Researcher: How does a binder grip a largely helical surface where hydrophobic side chains lie right beside charged and polar ones? Covering the former sheds water usefully, but burying the latter without partners is costly. Here the surface belongs to a type II secretion system F family protein from Enterobacteriaceae, and the binder is a nanobody.

The target, possibly a single domain of the protein: HRFHAMLLRVALIGPLICAINSARYLRTLSILQSSGVPLLDGMNLSTESLNNLEIRQRLANAAENVRQGNSIHLSLEQTAIFPPKLLYMGA

The starting nanobody: QVKLEESGGGLVQAGRSLRLSCAASEHLGKGQLVGWFRQAPGKERESVAVIMWRSGRTSYADSVKGRFTISRDNAKKTLYLQMNSLKPEDTAVYYCAALNLTEGTELSWGQGTQVTVSS

Modeller: All structures here are modelled, and each statement about binding is a prediction from the computed interface, not a measurement. Numbering is sequential along each chain, with no antibody scheme. Each round changes the parent, meaning the best design so far.

Researcher: What does R57I, in CDR2, do?

Modeller: It is predicted to impair binding severely. The binder's Arg57 lies against target Asn44, Leu45 and Glu48, forming a salt bridge with the glutamate. Isoleucine is shorter, branched and uncharged, so it probably sacrifices both reach and charge pairing. No reliable bound structure emerges, and the starting design remains the parent.

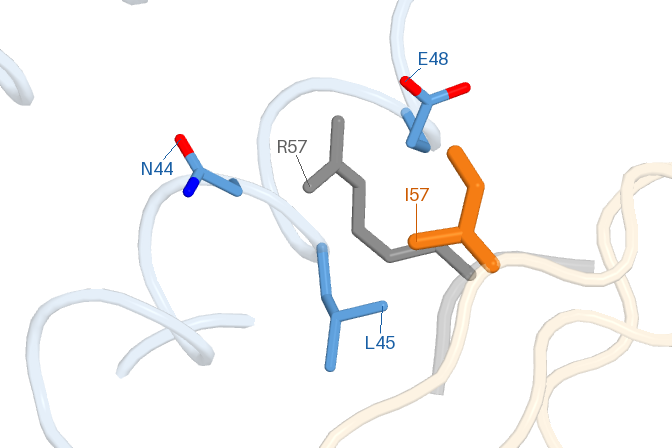
R57I beside target Asn44, Leu45 and Glu48, with the old side chain in gray, the new one in orange and target residues in blue. These views use one predicted model apiece and draw its polar contacts as dashes; the text goes by what most predictions agree on, which may be fewer bonds.

Researcher: And L33F in CDR1 with M52N in CDR2?

Modeller: Computed binding goes down sharply, and the pair is dropped. In the parent, Leu33 contacts target Leu32 and Leu45, while Met52 rests on target Leu45 and Glu48. The variant cannot be placed with confidence. A phenyl ring may crowd the target's leucines, but this round cannot separate the two changes.

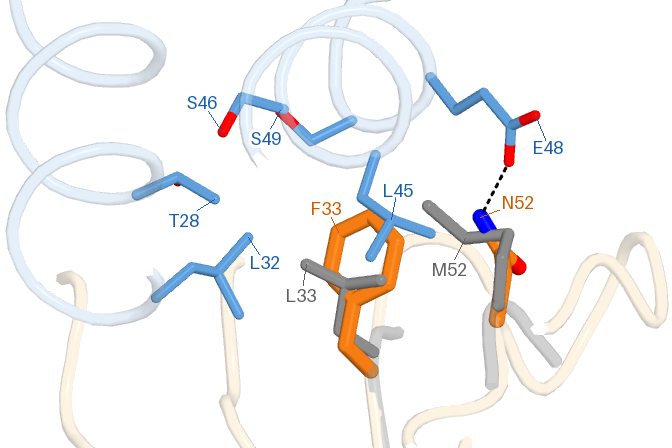
L33F and M52N near target Leu32, Leu45, Glu48 and Ser49.

Researcher: What about L33D together with L101Q in CDR3?

Modeller: The predicted effect is negative, so the parent stays. Aspartate puts a charge where Leu33 meets the target's leucines, which is plausibly costly, and glutamine replaces a leucine resting on target Ser49. The modelled arrangement is too uncertain to supply new contacts.

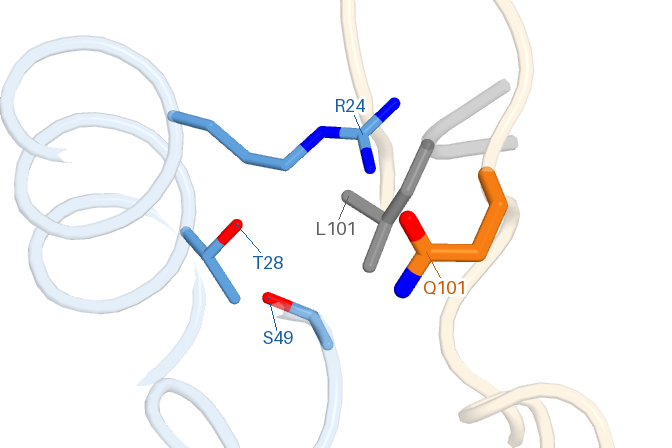
L101Q with target Arg24, Thr28 and Ser49.

Researcher: How does M52N fare when paired with L101V?

Modeller: Predicted affinity increases, and this becomes the parent. Asn52 trades methionine's packing for a hydrogen bond to target Ser49. Val101 still touches Ser49 and also meets target Thr28. Elsewhere, binder Val50 settles against target Leu45, and binder Thr102 gains a backbone hydrogen bond to target Arg24. The smaller side chains may let the loops seat better, though neither earns separate credit. Since Asn52 is acceptable here, Phe33 looks the likelier culprit in the second round.

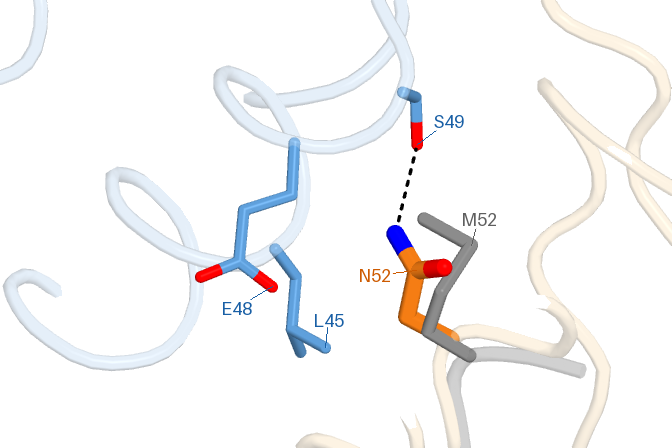
M52N with target Leu45, Glu48 and Ser49.

Researcher: What follows from S59F in CDR2 and L99S in CDR3?

Modeller: They are computed to be strongly unfavorable, and neither is kept. The parent's Ser59 hydrogen-bonds to target Asp41, and its Leu99 covers target Thr28 and Ile31. Phenylalanine cannot make that bond, and serine offers little hydrophobic surface. Either could matter, but there is no dependable structure to consult.

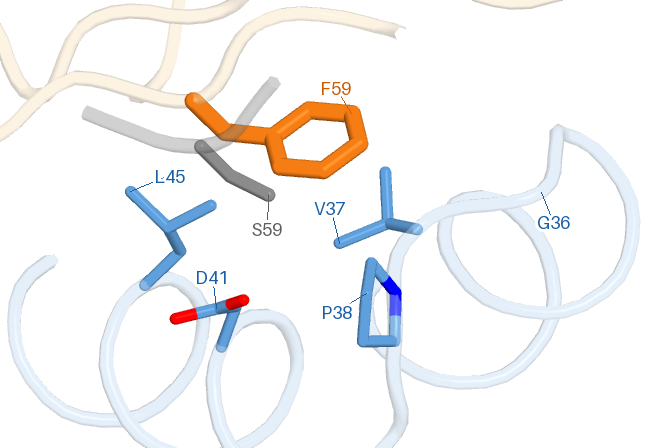
S59F near target Val37, Pro38, Asp41 and Leu45.

Researcher: Take K30S in CDR1 with E106S in CDR3.

Modeller: Computed binding is essentially unchanged, so the parent is retained. Binder residue 30 only grazes target Asn51 as either lysine or serine, and residue 106 has no persistent contact in either form. That peripheral placement probably explains the tolerance, although binder Asn52 does lose its bond to target Ser49.

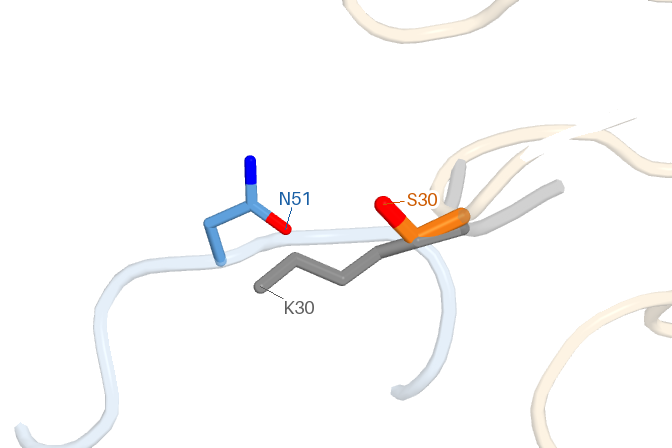
K30S beside target Asn51.

Researcher: And V50L with S59V, both in CDR2?

Modeller: Predicted affinity decreases, and both are discarded. Leu50 reaches target Val37 as well as Leu45. Val59 touches target Asp41 and Leu45 but cannot hydrogen-bond to the aspartate, and the bond from binder Asn52 to target Ser49 also disappears. Extra hydrophobic contact apparently fails to repay covering a carboxylate while removing its partner.

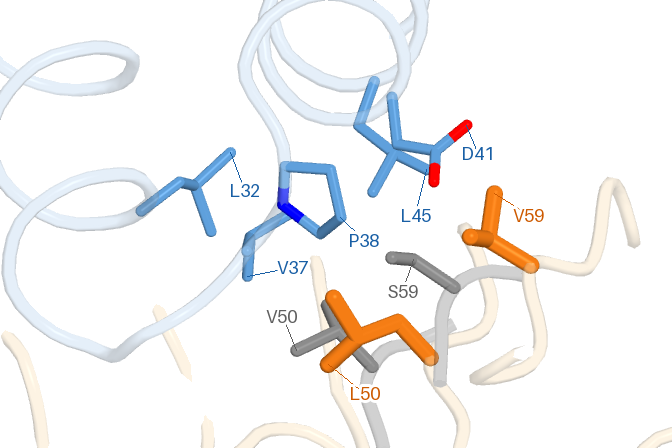
S59V and V50L near target Val37, Asp41 and Leu45.

Researcher: What happens with two tyrosines, N52Y and R57Y?

Modeller: The predicted effect is about neutral, and the parent stands. The nanobody shifts, however. Tyr52 hydrogen-bonds to target Asp41 and Asn44 and lies against Leu45 and Glu48, while Tyr57 has no lasting contact. Binder Trp53 picks up target Leu45 as binder Leu33 leaves both target leucines. Tyr52 may compensate by occupying much of the surface that Arg57 vacates.

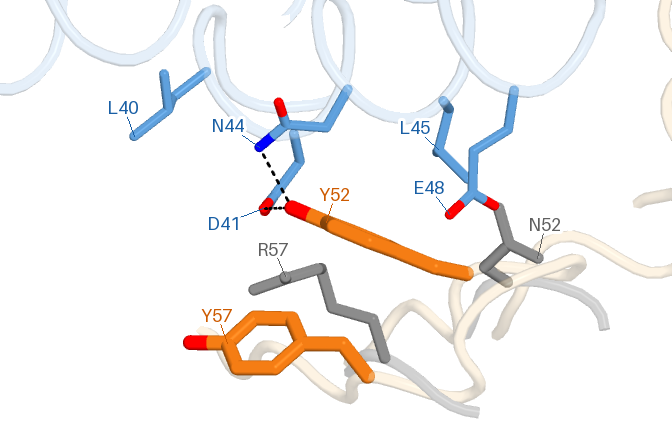
N52Y and R57Y near target Asp41, Asn44, Leu45 and Glu48, with the old binder overlaid on the new pose.

Researcher: How about S55D and S59A, in the same loop?

Modeller: They are predicted to impair binding and are not carried forward. The parent's Ser55 and Ser59 hydrogen-bond to target Glu48 and Asp41, respectively. Both bonds vanish and the binder moves, leaving Asp55 brushing target Asn51 and Ala59 against Glu48. Framework Ser47 also loses its backbone bond to target Ser35. Removing hydroxyls and adding negative charge plausibly suits this acidic stretch poorly.

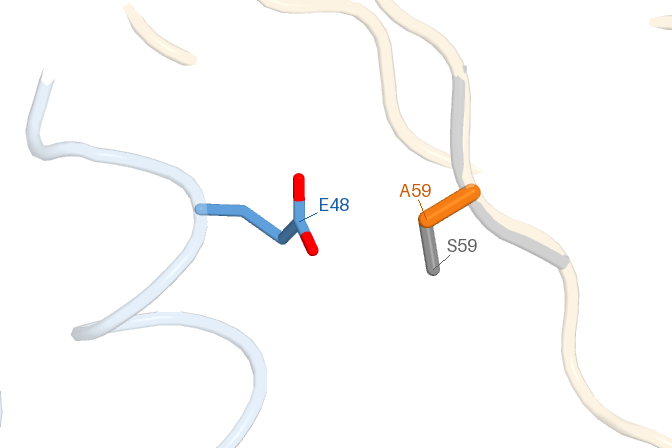
S59A beside target Glu48, with the old binder overlaid on the new pose.

Researcher: What does R57Q do by itself?

Modeller: Computed binding goes down, so arginine stays. Gln57 still lies along target Asn44, Leu45 and Glu48, but without the salt bridge. That suggests the charge matters beyond packing. Other contacts rearrange too: CDR3 gains backbone bonds to target Arg27, while binder Leu99 leaves target Thr28.

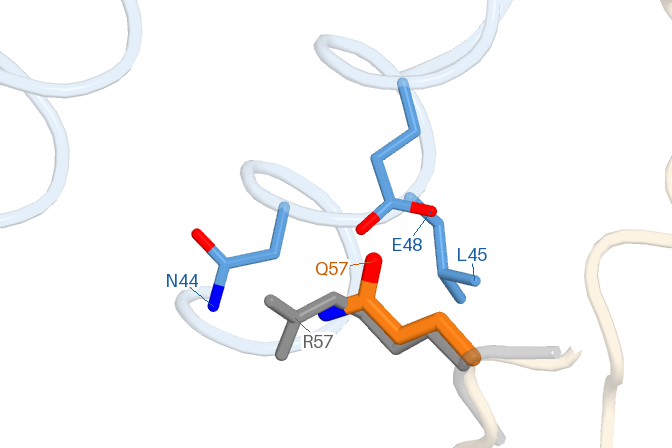
R57Q with target Asn44, Leu45 and Glu48.

Researcher: And K30G with V101I?

Modeller: The pair is computed to be unfavorable and is set aside. Gly30 gives up a faint contact with target Asn51. Ile101 keeps target Ser49 but exchanges Thr28 for Arg24, where it packs and makes a backbone hydrogen bond. Glycine may loosen CDR1, or isoleucine may fit less well; the contacts do not settle it.

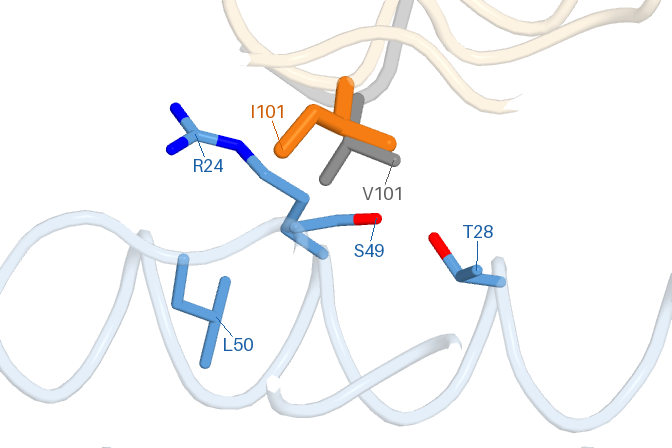
V101I among target Arg24, Thr28, Ser49 and Leu50.

Researcher: What about R57E with L107N in CDR3?

Modeller: Predicted affinity decreases greatly, leaving the parent in place. Glutamate at binder position 57 would face the like charge of target Glu48, and Asn107 replaces a leucine that covers target Ile31. Repulsion and lost hydrophobic contact are both reasonable inferences, though no trustworthy complex is available.

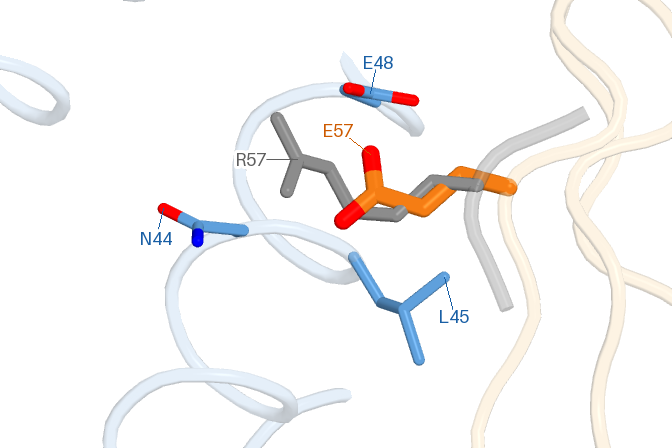
R57E with target Asn44, Leu45 and Glu48.

Researcher: How do L33T and V50P fare?

Modeller: Their predicted effect is negative, and neither is adopted. Thr33 only skims target Leu32, Leu45 and Ser49, whereas leucine sits against both target leucines. Pro50 adds contact with target Leu32 and Val37, but that seems insufficient compensation, and proline may also strain the backbone.

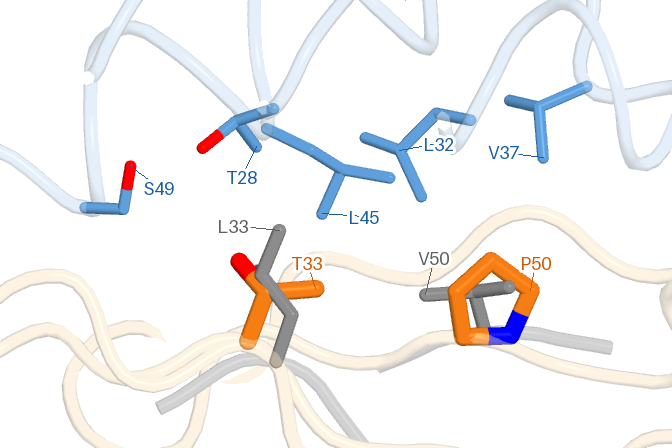
L33T and V50P near target Leu32, Val37, Leu45 and Ser49.

Researcher: Suppose the changes are R57K and V101Y.

Modeller: Computed binding goes down, and the parent is unchanged. Lys57 preserves the salt bridge to target Glu48 but loses contact with Asn44 and Leu45. Tyr101 meets target Arg24 instead of Thr28 and Ser49, and binder Asn52 and Thr102 lose their hydrogen bonds. Charge alone may not replace arginine, although the tyrosine could equally be responsible.

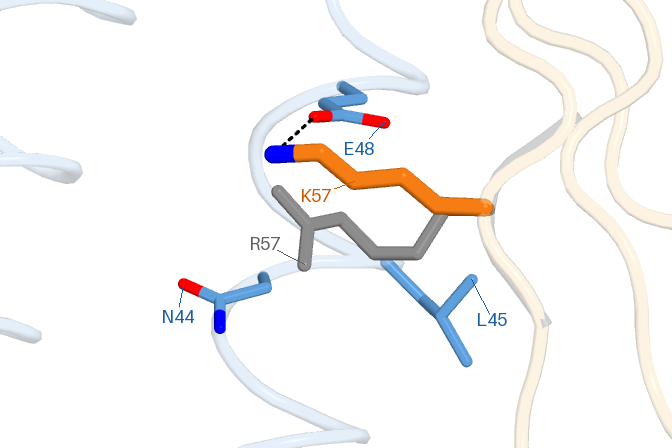
R57K with target Asn44, Leu45 and Glu48.

Researcher: What comes of Q32D in CDR1 with L99Y?

Modeller: They are predicted to improve binding, and both enter the parent. Tyr99 covers target Thr28 and Ile31, as leucine does, perhaps more fully with its broad ring. Binder residue 32 makes no sustained contact before or after. Meanwhile, binder Ser47 loses its packing against target Ser35, and binder Thr102 its bond to target Arg24. The contacts therefore do not clearly explain the gain or assign it to either change.

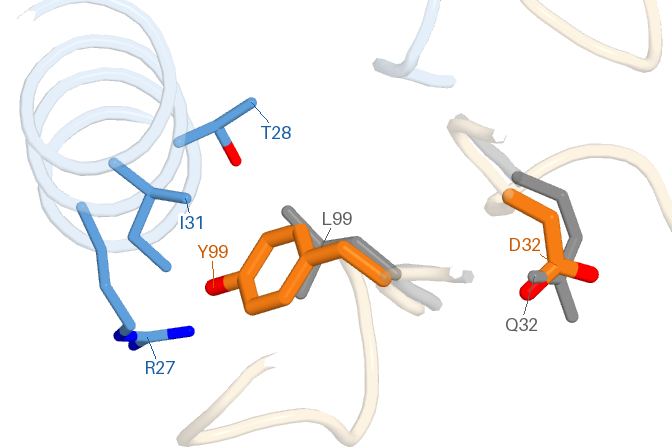
L99Y and Q32D with target Arg27, Thr28 and Ile31.

Researcher: And R54I with R57H, both in CDR2?

Modeller: The predicted effect is strongly negative, so both arginines stay. The parent's Arg54 hydrogen-bonds to target Asn51 and the backbone of Glu48 and Leu50, despite lying near the like charge of target Arg56. Ile54 loses all those contacts. His57 touches and hydrogen-bonds to target Glu48 but lacks the salt bridge and the reach to Asn44 and Leu45. Together they probably weaken the polar network around the end of this helix.

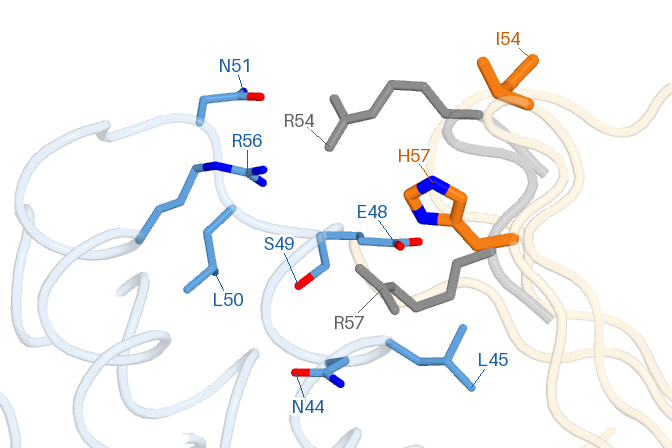
R57H and R54I near target Asn44, Leu45, Glu48, Leu50, Asn51 and Arg56.

Researcher: What does L107W do?

Modeller: Predicted affinity increases, and the change is kept. Trp107 retains leucine's contact with target Ile31, extends to Leu32 and hydrogen-bonds to Ser35. Framework Ser47 also gains a bond to that serine's backbone. This gain belongs to a single change, plausibly because indole offers both a wide hydrophobic face and an NH donor where the target's hydrophobic patch meets a hydroxyl.

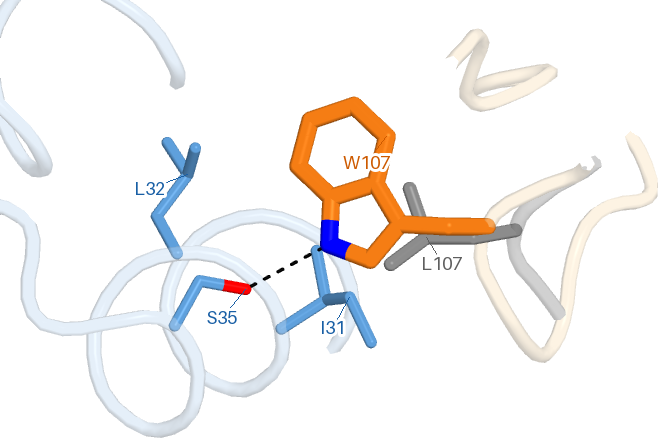
L107W with target Ile31, Leu32 and Ser35.

Researcher: Which design is best overall?

Modeller: The one carrying Q32D, M52N, L99Y, L101V and L107W. Its computed binding is far better than the starting design's, and its interface is predicted with confidence.

Its sequence: QVKLEESGGGLVQAGRSLRLSCAASEHLGKGDLVGWFRQAPGKERESVAVINWRSGRTSYADSVKGRFTISRDNAKKTLYLQMNSLKPEDTAVYYCAAYNVTEGTEWSWGQGTQVTVSS

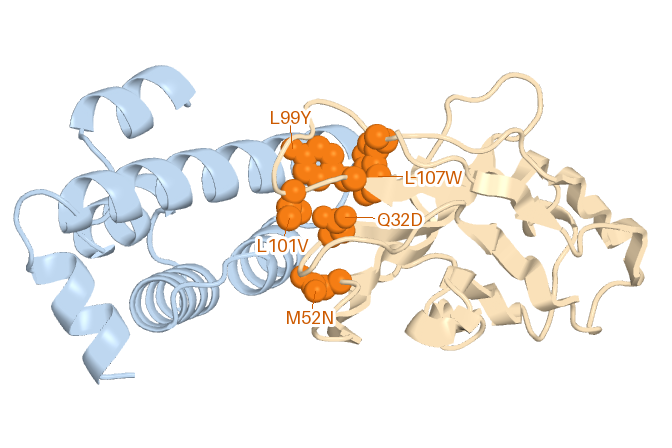
The final complex, with the target in pale blue, the binder in pale orange and side chains that differ from the start as orange spheres.

Researcher: So what does this target want from a binder?

Modeller: The predictions favor hydrophobic cover over target Thr28, Ile31, Leu32 and Leu45, supplied by binder Leu33 and Val50 and the aromatic Tyr99 and Trp107. Around target Ser49, they favor the compact pair Asn52 and Val101.

Along the acidic helix, they favor donors and positive charge in CDR2: Ser59 for target Asp41, Ser55 and Arg57 for target Glu48, and Arg54 for the backbone at the helix end. Arg57 seems to combine charge with reach, and its only replacement without a predicted loss comes with Tyr52 and a shifted pose.

The predictions argue against acidic residues facing target Glu48, nonpolar replacements for binder Ser59, bulkier or polar replacements for binder Leu33, and small polar side chains at binder positions 99 and 107. Those warnings come from paired changes, so they are less certain than the preferences for Arg57 and Trp107.